Designing a nanobody against an NADPH-dependent FMN reductase

The target was an NADPH-dependent FMN reductase from Bacteroidota, possibly a single domain of it: MSMRLLTIGASSSRKSINRAFAIWAGQQFDADLDDVDLNDFEMPIYSEDRQAESGIPSLAHDFKSKIKACDGIIVSFAEHNGSYTAAFKNIIDWVSVIDKELWEQKPMLLLSTSPGRRGGKTLLELAVNDFPLRAGRVCAHFALPSFYANFENGIKDQTIRLEFDIAAGALREAIAASASTSY

The starting nanobody, numbered sequentially along its chain, was: QVQLVESGGGSAQPGGSLRLSCAVSGSTLTIVELGWFRQAPGKQRELVARIDRYLGETNYADSVKGRFTISRDNGWNTVYLQSNSLKPEDSAVYYCNVEMFDNEVEEFYDYWGQGTQVTVSS

In silico complex, binder last:
Amino acid sequence: MSMRLLTIGASSSRKSINRAFAIWAGQQFDADLDDVDLNDFEMPIYSEDRQAESGIPSLAHDFKSKIKACDGIIVSFAEHNGSYTAAFKNIIDWVSVIDKELWEQKPMLLLSTSPGRRGGKTLLELAVNDFPLRAGRVCAHFALPSFYANFENGIKDQTIRLEFDIAAGALREAIAASASTSY
Amino acid sequence: QVQLVESGGGSAQPGGSLRLSCAVSGSTLTIVELGWFRQAPGKQRELVARIDRYLGETNYADSVKGRFTISRDNGWNTVYLQSNSLKPEDSAVYYCNVEMFDNEVEEFYDYWGQGTQVTVSS
Repeated sequence: MSMRLLTIGASSSRKSINRAFAIWAGQQFDADLDDVDLNDFEMPIYSEDRQAESGIPSLAHDFKSKIKACDGIIVSFAEHNGSYTAAFKNIIDWVSVIDKELWEQKPMLLLSTSPGRRGGKTLLELAVNDFPLRAGRVCAHFALPSFYANFENGIKDQTIRLEFDIAAGALREAIAASASTSY
Repeated sequence: QVQLVESGGGSAQPGGSLRLSCAVSGSTLTIVELGWFRQAPGKQRELVARIDRYLGETNYADSVKGRFTISRDNGWNTVYLQSNSLKPEDSAVYYCNVEMFDNEVEEFYDYWGQGTQVTVSS
């Protein structure tokens, strides 16, 4: 039985280190990966007027379907001005009007990285508190500081790698527990 | 400080090949991307090819896909452009580009070579 992971780099930059980190993290699992490129989900900026006038974009439903189809989710956040990137936030705003249980109780691993020493930690801490309010089962979180110093084809430092492996193990256990539970 | 030295330019016949090289030296900053751009007279400088060190991706301009190949040495100090099936419209000054990151000040920097002429007879 093949596990399916949704991996999300929460940035629309084509040079997205967070997309690279999310994909790499998913590759540490024995799983089929559904890699999301946020550029495939460009929608008008959410507003109530746009929703009333034109309805919910089909891309928002496509994104929701990816959440529904997966066994677990890995998100790596890019931080813009202490918050989510606009591209990610807009997707979340549109998807949230489909169903308030946005993440459908899926087990989640929340990551962040940046070129700087904080590694996106401020936003990661905010997301850890926010995602459960939208039905995300946050199993663990991990920030990778100083991406270009600490990452090349994987996390280079063995101590940092062990911390990541513990976080990934929590997601793996949560997914396995869900699969064994008859619903 | 940072020096980018291009070589391998020159003249070619249509259908011919040239291999451009660029040696990067003079800095301890982290190289994150190597690339080639070109500029023909009267036109804007355009991307030809680039290779992202940490993302493992290459990108090519549509006009050169399938004909040009970017590569680099294992140390990420030399970038190459193998330019096959050359056409007159490939005639331009070709510039080497490197993007670096300074972990101390947390800033990106772009550096450029002085350019090498490629001329394909028409």

All structures here were generated by a model, and all effects on binding were predicted from those structures rather than measured.

Step 1. Let's talk about Thr30Val, in the binder's CDR1. The starting design had no reliable placement on the target, so Thr30 had no known partners. The edit was predicted to hurt binding. The variant could not be placed reliably either, leaving no contacts to explain the loss, and Thr30 stayed.

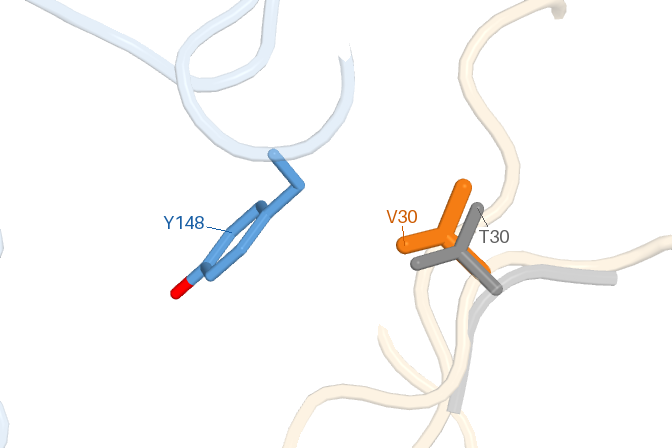
Thr30Val beside target Tyr148, with the old side chain in gray, the new one in orange and target residues in blue. Here and below, any dashes link polar atoms that lie close in one sampled model; the description keeps to bonds found in a majority of the models.

Step 2. Phe108Tyr added a hydroxyl to a CDR3 ring whose contacts were likewise unknown. If tested, it should come out behind the running best, according to the prediction. The binding mode remained uncertain, so the hydroxyl's cost could not be traced to any target residue.

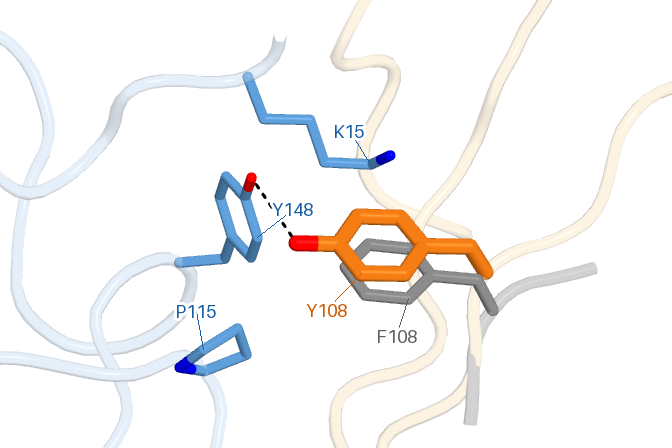
Phe108Tyr with target Lys15, Pro115 and Tyr148.

Step 3. Phe108Pro replaced the same unplaced ring with proline. The variant's affinity was estimated to be lower than that of the running best, still the starting design. No dependable pose emerged. Proline removes the aromatic surface and restricts the backbone, and either could have mattered.

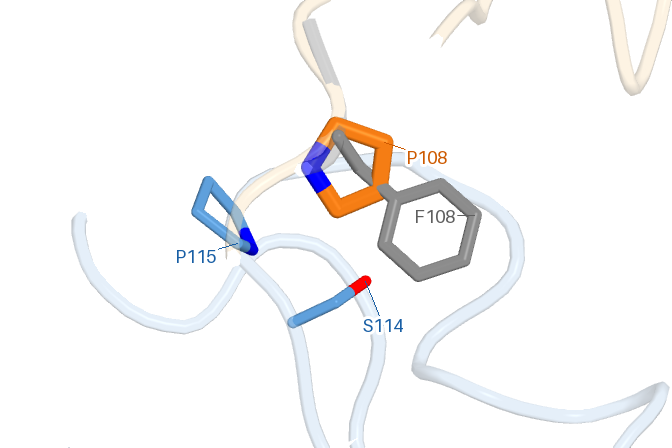
Phe108Pro with target Ser114 and Pro115, the old binder laid onto the new pose.

Step 4. Arg53Lys exchanged one positive side chain for another in CDR2, where the arginine had no established contacts. For predicted binding, the edit was highly beneficial. The binder now took a well-defined pose, with Lys53 forming a salt bridge to target Glu152. Lysine's compact amino group may have fitted here better than arginine's broad guanidinium. This variant became the running best.

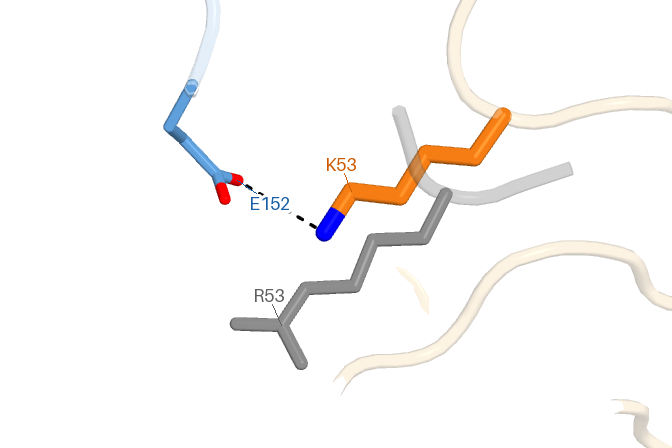
Arg53Lys with target Glu152.

Step 5. Asp52Arg reversed the charge of a CDR2 residue that lay against target Lys15. With this edit in the binder, predicted binding went down sharply. The model could no longer settle on a pose. A long, positive side chain next to Lys15 probably brought both repulsion and crowding, so Asp52 was kept.

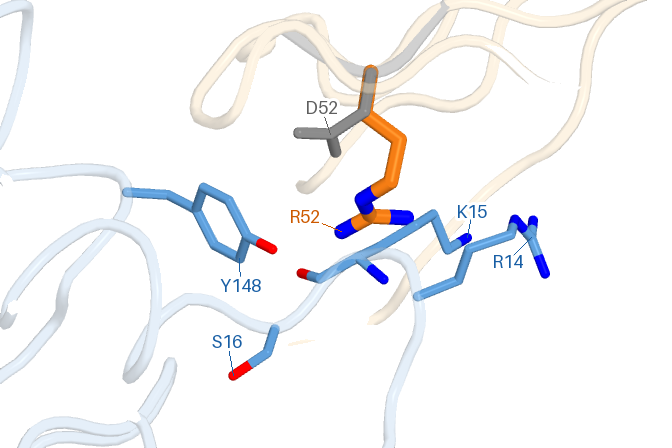
Asp52Arg laid onto the earlier pose, with target Arg14, Lys15, Ser16 and Tyr148.

Step 6. Glu57Thr in CDR2 and Glu104Asp in CDR3 were made together. Glu57 had formed a salt bridge with target Arg19, while Glu104 had no lasting contact. The resulting complex was predicted to bind more tightly than the running best. Thr57 only grazed target Arg14 and Asp104 still had no steady partner, but binder Glu33 gained a salt bridge to target Lys15. A small shift of the binder may have repaid the lost Arg19 pairing, though neither edit could be credited alone. Both were carried forward.

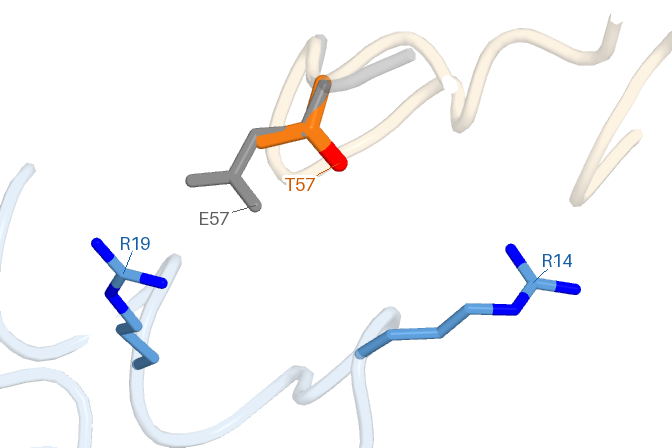
Glu57Thr with target Arg14 and Arg19.

Step 7. Next came Leu55Tyr in CDR2 with Phe101His in CDR3. Leu55 had rested on the target's helical residues Arg19 and Ala20, and Phe101 on target Pro115 and Tyr148. The pair was predicted to hurt binding badly, and the pose became uncertain. Tyrosine may have been too bulky against the helix, or histidine too polar for the proline and tyrosine rings. Their effects could not be separated, and neither was kept.

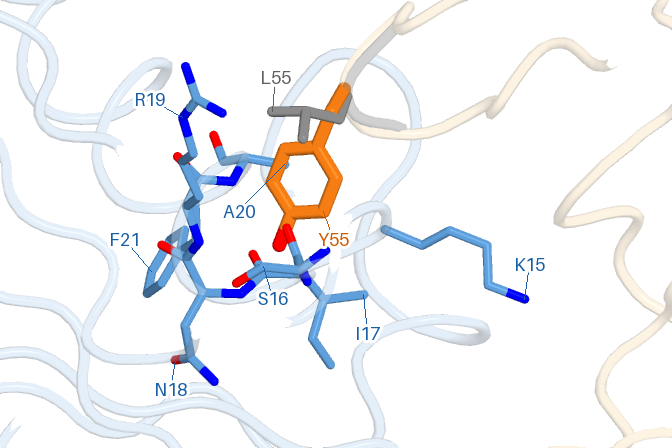
Leu55Tyr laid onto the earlier pose, with target Lys15 through Phe21.

Step 8. Tyr54Ile altered a CDR2 residue nestled against the target's aromatic cluster of Phe147, Tyr148 and Phe151. The variant was expected to come out far behind the running best. It had no trustworthy pose. Isoleucine is hydrophobic but short and branched, which suggested that the cluster needed the reach and flat face of a ring.

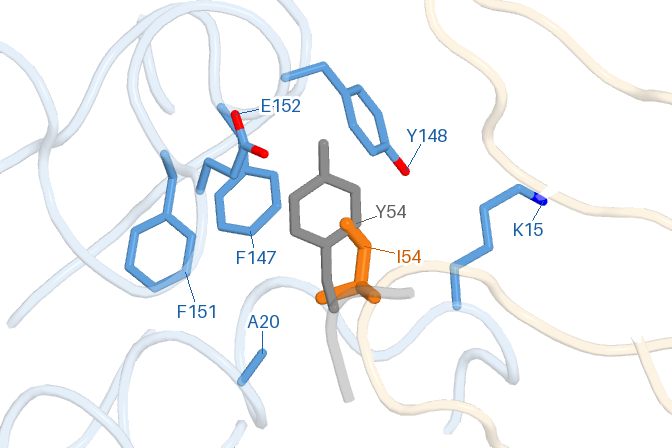
Tyr54Ile with nearby target residues, including Phe147, Tyr148 and Phe151.

Step 9. Tyr54Asp put a small acid in place of that same ring on the aromatic cluster. Its affinity was estimated to be much lower than that of the running best. Again the binder lacked a clear placement. Losing the ring was the likely common cause, here perhaps compounded by a charge among nonpolar groups. Tyr54 stayed.

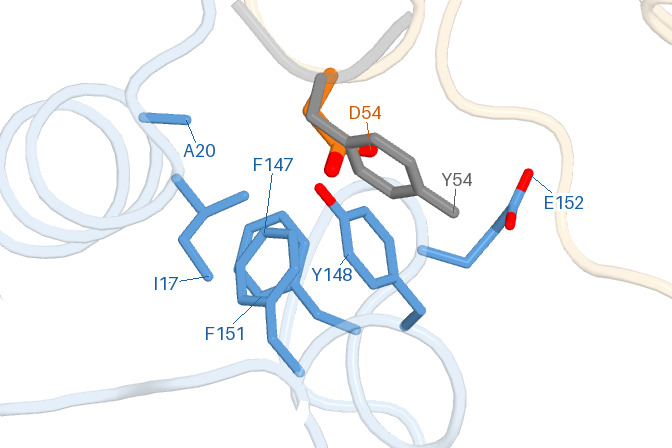
Tyr54Asp laid onto the earlier pose, with target residues including Phe147, Tyr148, Phe151 and Glu152.

Step 10. Lys53Arg restored the original residue where lysine had been pairing with target Glu152. For predicted binding, this was very harmful. Arg53 still formed the salt bridge, so the contacts did not explain the drop. Together with step 4, it suggested that side-chain shape mattered here beyond charge, and Lys53 was retained.

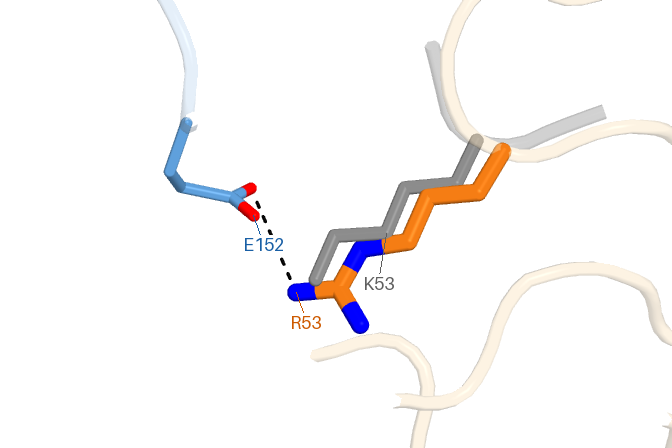
Lys53Arg with target Glu152.

Step 11. Asn103Thr changed a CDR3 residue that touched target Tyr148 and Ala149 and hydrogen-bonded to the Ala149 backbone. Making this edit sent predicted binding steeply down. No reliable pose remained. Threonine is also polar, but its hydroxyl sits closer to the main chain and probably could not reproduce the bond made by asparagine's amide.

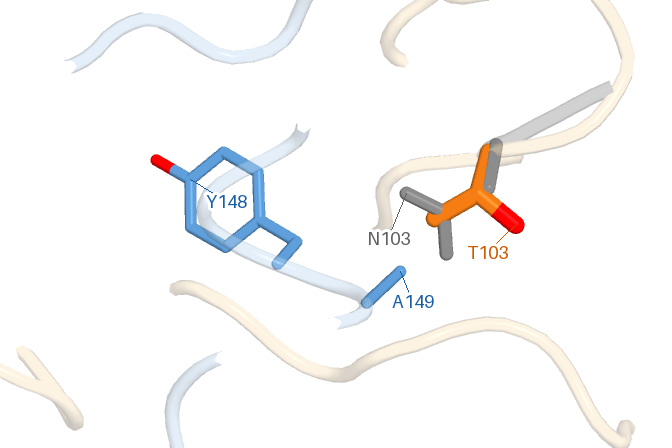
Asn103Thr with target Tyr148 and Ala149.

Step 12. Lys53Arg was combined with Leu55Thr, changing both the partner of target Glu152 and the residue lying on target Arg19 and Ala20. The complex was predicted to bind far less tightly than the running best. Arg53 kept the salt bridge, while Thr55 only brushed target Lys15, Ser16 and Ala20. Elsewhere the interface shifted: binder Thr30 and Asn103 lost their packing on Tyr148, and Asp52 on Lys15, while binder Tyr54, Glu106 and Phe108 picked up Glu152, Gly116 and Pro115, respectively. Since Lys53Arg alone had caused a large loss, the smaller threonine's share was unclear. Both edits were dropped.

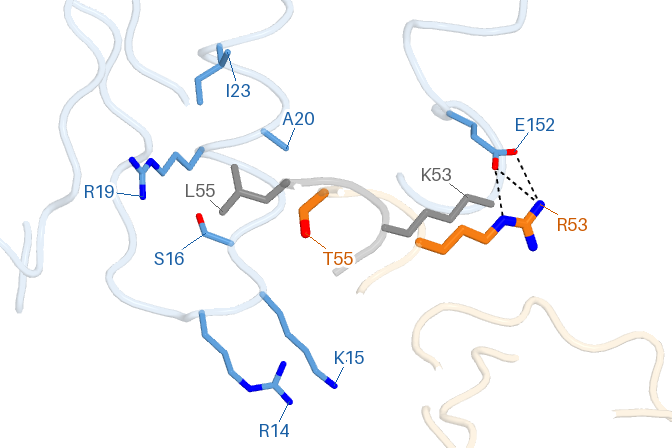
Leu55Thr and Lys53Arg with target residues including Lys15, Ser16, Arg19, Ala20 and Glu152.

Step 13. Let's return to Thr30Val, now in a design where Thr30 leaned on target Tyr148. This time it was predicted to help binding. Val30 held the same contact, and exchanging a hydroxyl for a methyl plausibly gave the ring a better nonpolar partner. The contrast with step 1 suggested that this benefit depended on a binder already seated on the target. The variant became the running best.

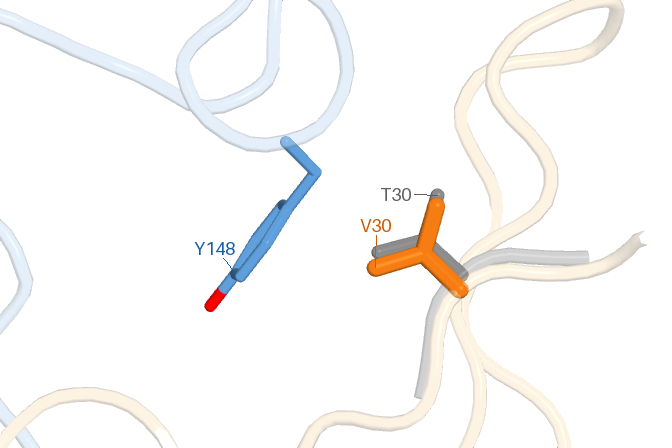
Thr30Val with target Tyr148.

Step 14. Glu33Asp shortened a CDR1 acid that by now formed salt bridges with target Arg14 and Lys15. In a test, this variant would be expected to trail the running best. Asp33 still touched and paired with Lys15 but lost Arg14, and binder Arg50 came close to the like-charged Lys15. Glutamate's extra methylene probably let it serve both positive residues, so it was kept.

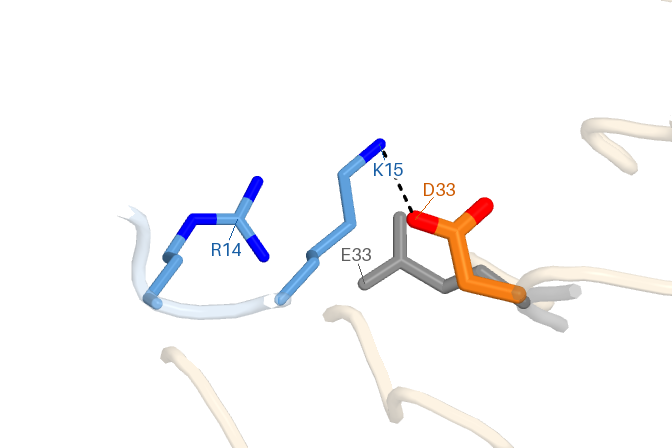
Glu33Asp with target Arg14 and Lys15.

Step 15. Leu29Gly removed a CDR1 side chain that had no persistent contact with the target. The variant's affinity was estimated to be close to that of the running best. Gly29 made no steady contact either, consistent with a position outside the interface. With nothing gained, Leu29 remained.

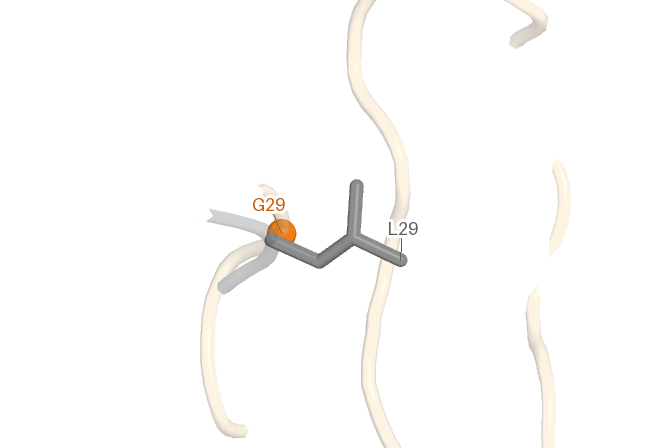
Leu29Gly, with no target residue near enough to be drawn.

Step 16. Glu99Met took the charge off a CDR3 residue that formed a salt bridge with target Lys15. For predicted binding, the edit was essentially inconsequential. Met99 lay against Lys15 instead, and binder Glu33 also lost its bridge to that lysine. Nonpolar contact with the lysine's carbon chain may have offset these losses, as exposed salt bridges often contribute little net energy. The running best kept Glu99.

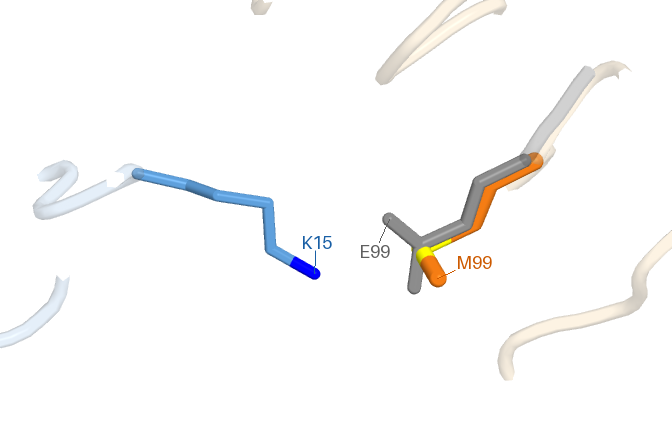
Glu99Met with target Lys15.

Step 17. Val32Ala trimmed a CDR1 side chain that sat against target Tyr148. With this edit, predicted binding fell a long way. The pose was no longer well defined. Alanine probably left a gap beside the tyrosine, although valine might also have been supporting the loop's shape. Val32 stayed.

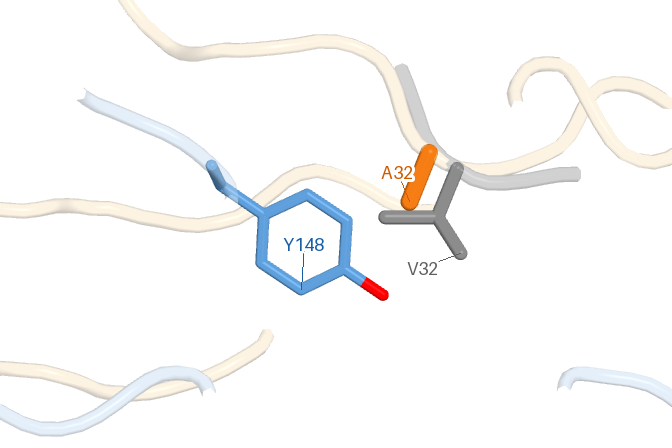
Val32Ala with target Tyr148.

Step 18. Phe108Ile replaced the CDR3 ring, which in the running best lay on target Pro115 and Tyr148. The complex was predicted to bind less tightly than the running best. Ile108 kept no regular contact with the target, probably for lack of reach. Tyrosine and proline had also lost, albeit in the unplaced starting design, so the preference appeared to be for phenylalanine in particular.

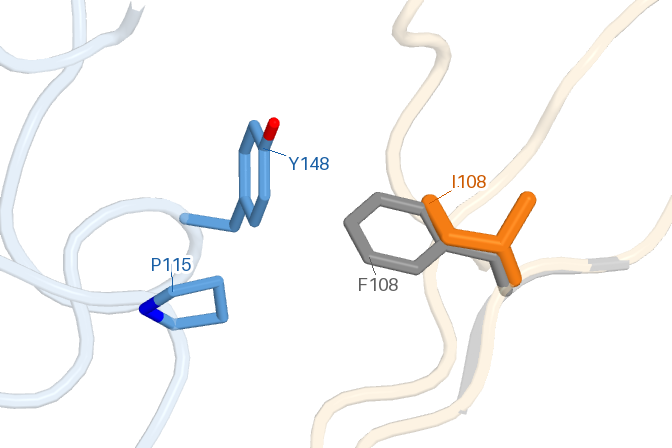
Phe108Ile with target Pro115 and Tyr148.

The best design overall came from step 13 and carried Thr30Val, Arg53Lys, Glu57Thr and Glu104Asp. It had a confidently modelled interface and was predicted to bind far better than the start. Its sequence was: QVQLVESGGGSAQPGGSLRLSCAVSGSTLVIVELGWFRQAPGKQRELVARIDKYLGTTNYADSVKGRFTISRDNGWNTVYLQSNSLKPEDSAVYYCNVEMFDNDVEEFYDYWGQGTQVTVSS

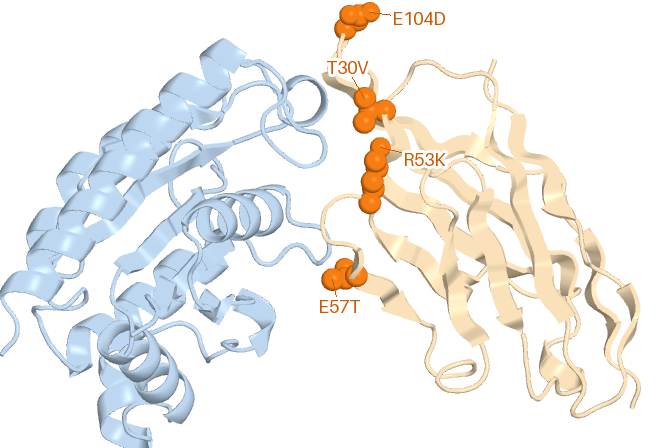
The whole final complex, with the target in pale blue, the binder in pale orange and side chains that differ from the start as orange spheres.

On this target, the predictions favored close nonpolar packing around Tyr148 and its neighbors. Binder Val30 and Val32 lay on that ring, Tyr54 met it along with Phe147 and Phe151, and Phe101 and Phe108 spanned it and Pro115. Asn103 added an amide that hydrogen-bonded to the target's Ala149 backbone, while Leu55 covered target Lys15, Ser16, Arg19 and Ala20. The evidence for Leu55 and Phe101 was weaker, because each was changed only alongside another edit.

Among charged groups, the predictions favored lysine at binder position 53 opposite target Glu152, a full-length glutamate at 33 for target Arg14 and Lys15, and aspartate over arginine at 52 beside Lys15. Binder Glu106 paired with target Arg117 but was never varied, and positions 29 and 99 tolerated the substitutions tried. The changes to avoid, by these predictions, were arginine at 52 or 53, loss of the ring at 54 or 108, and shorter side chains at 32, 33 or 103.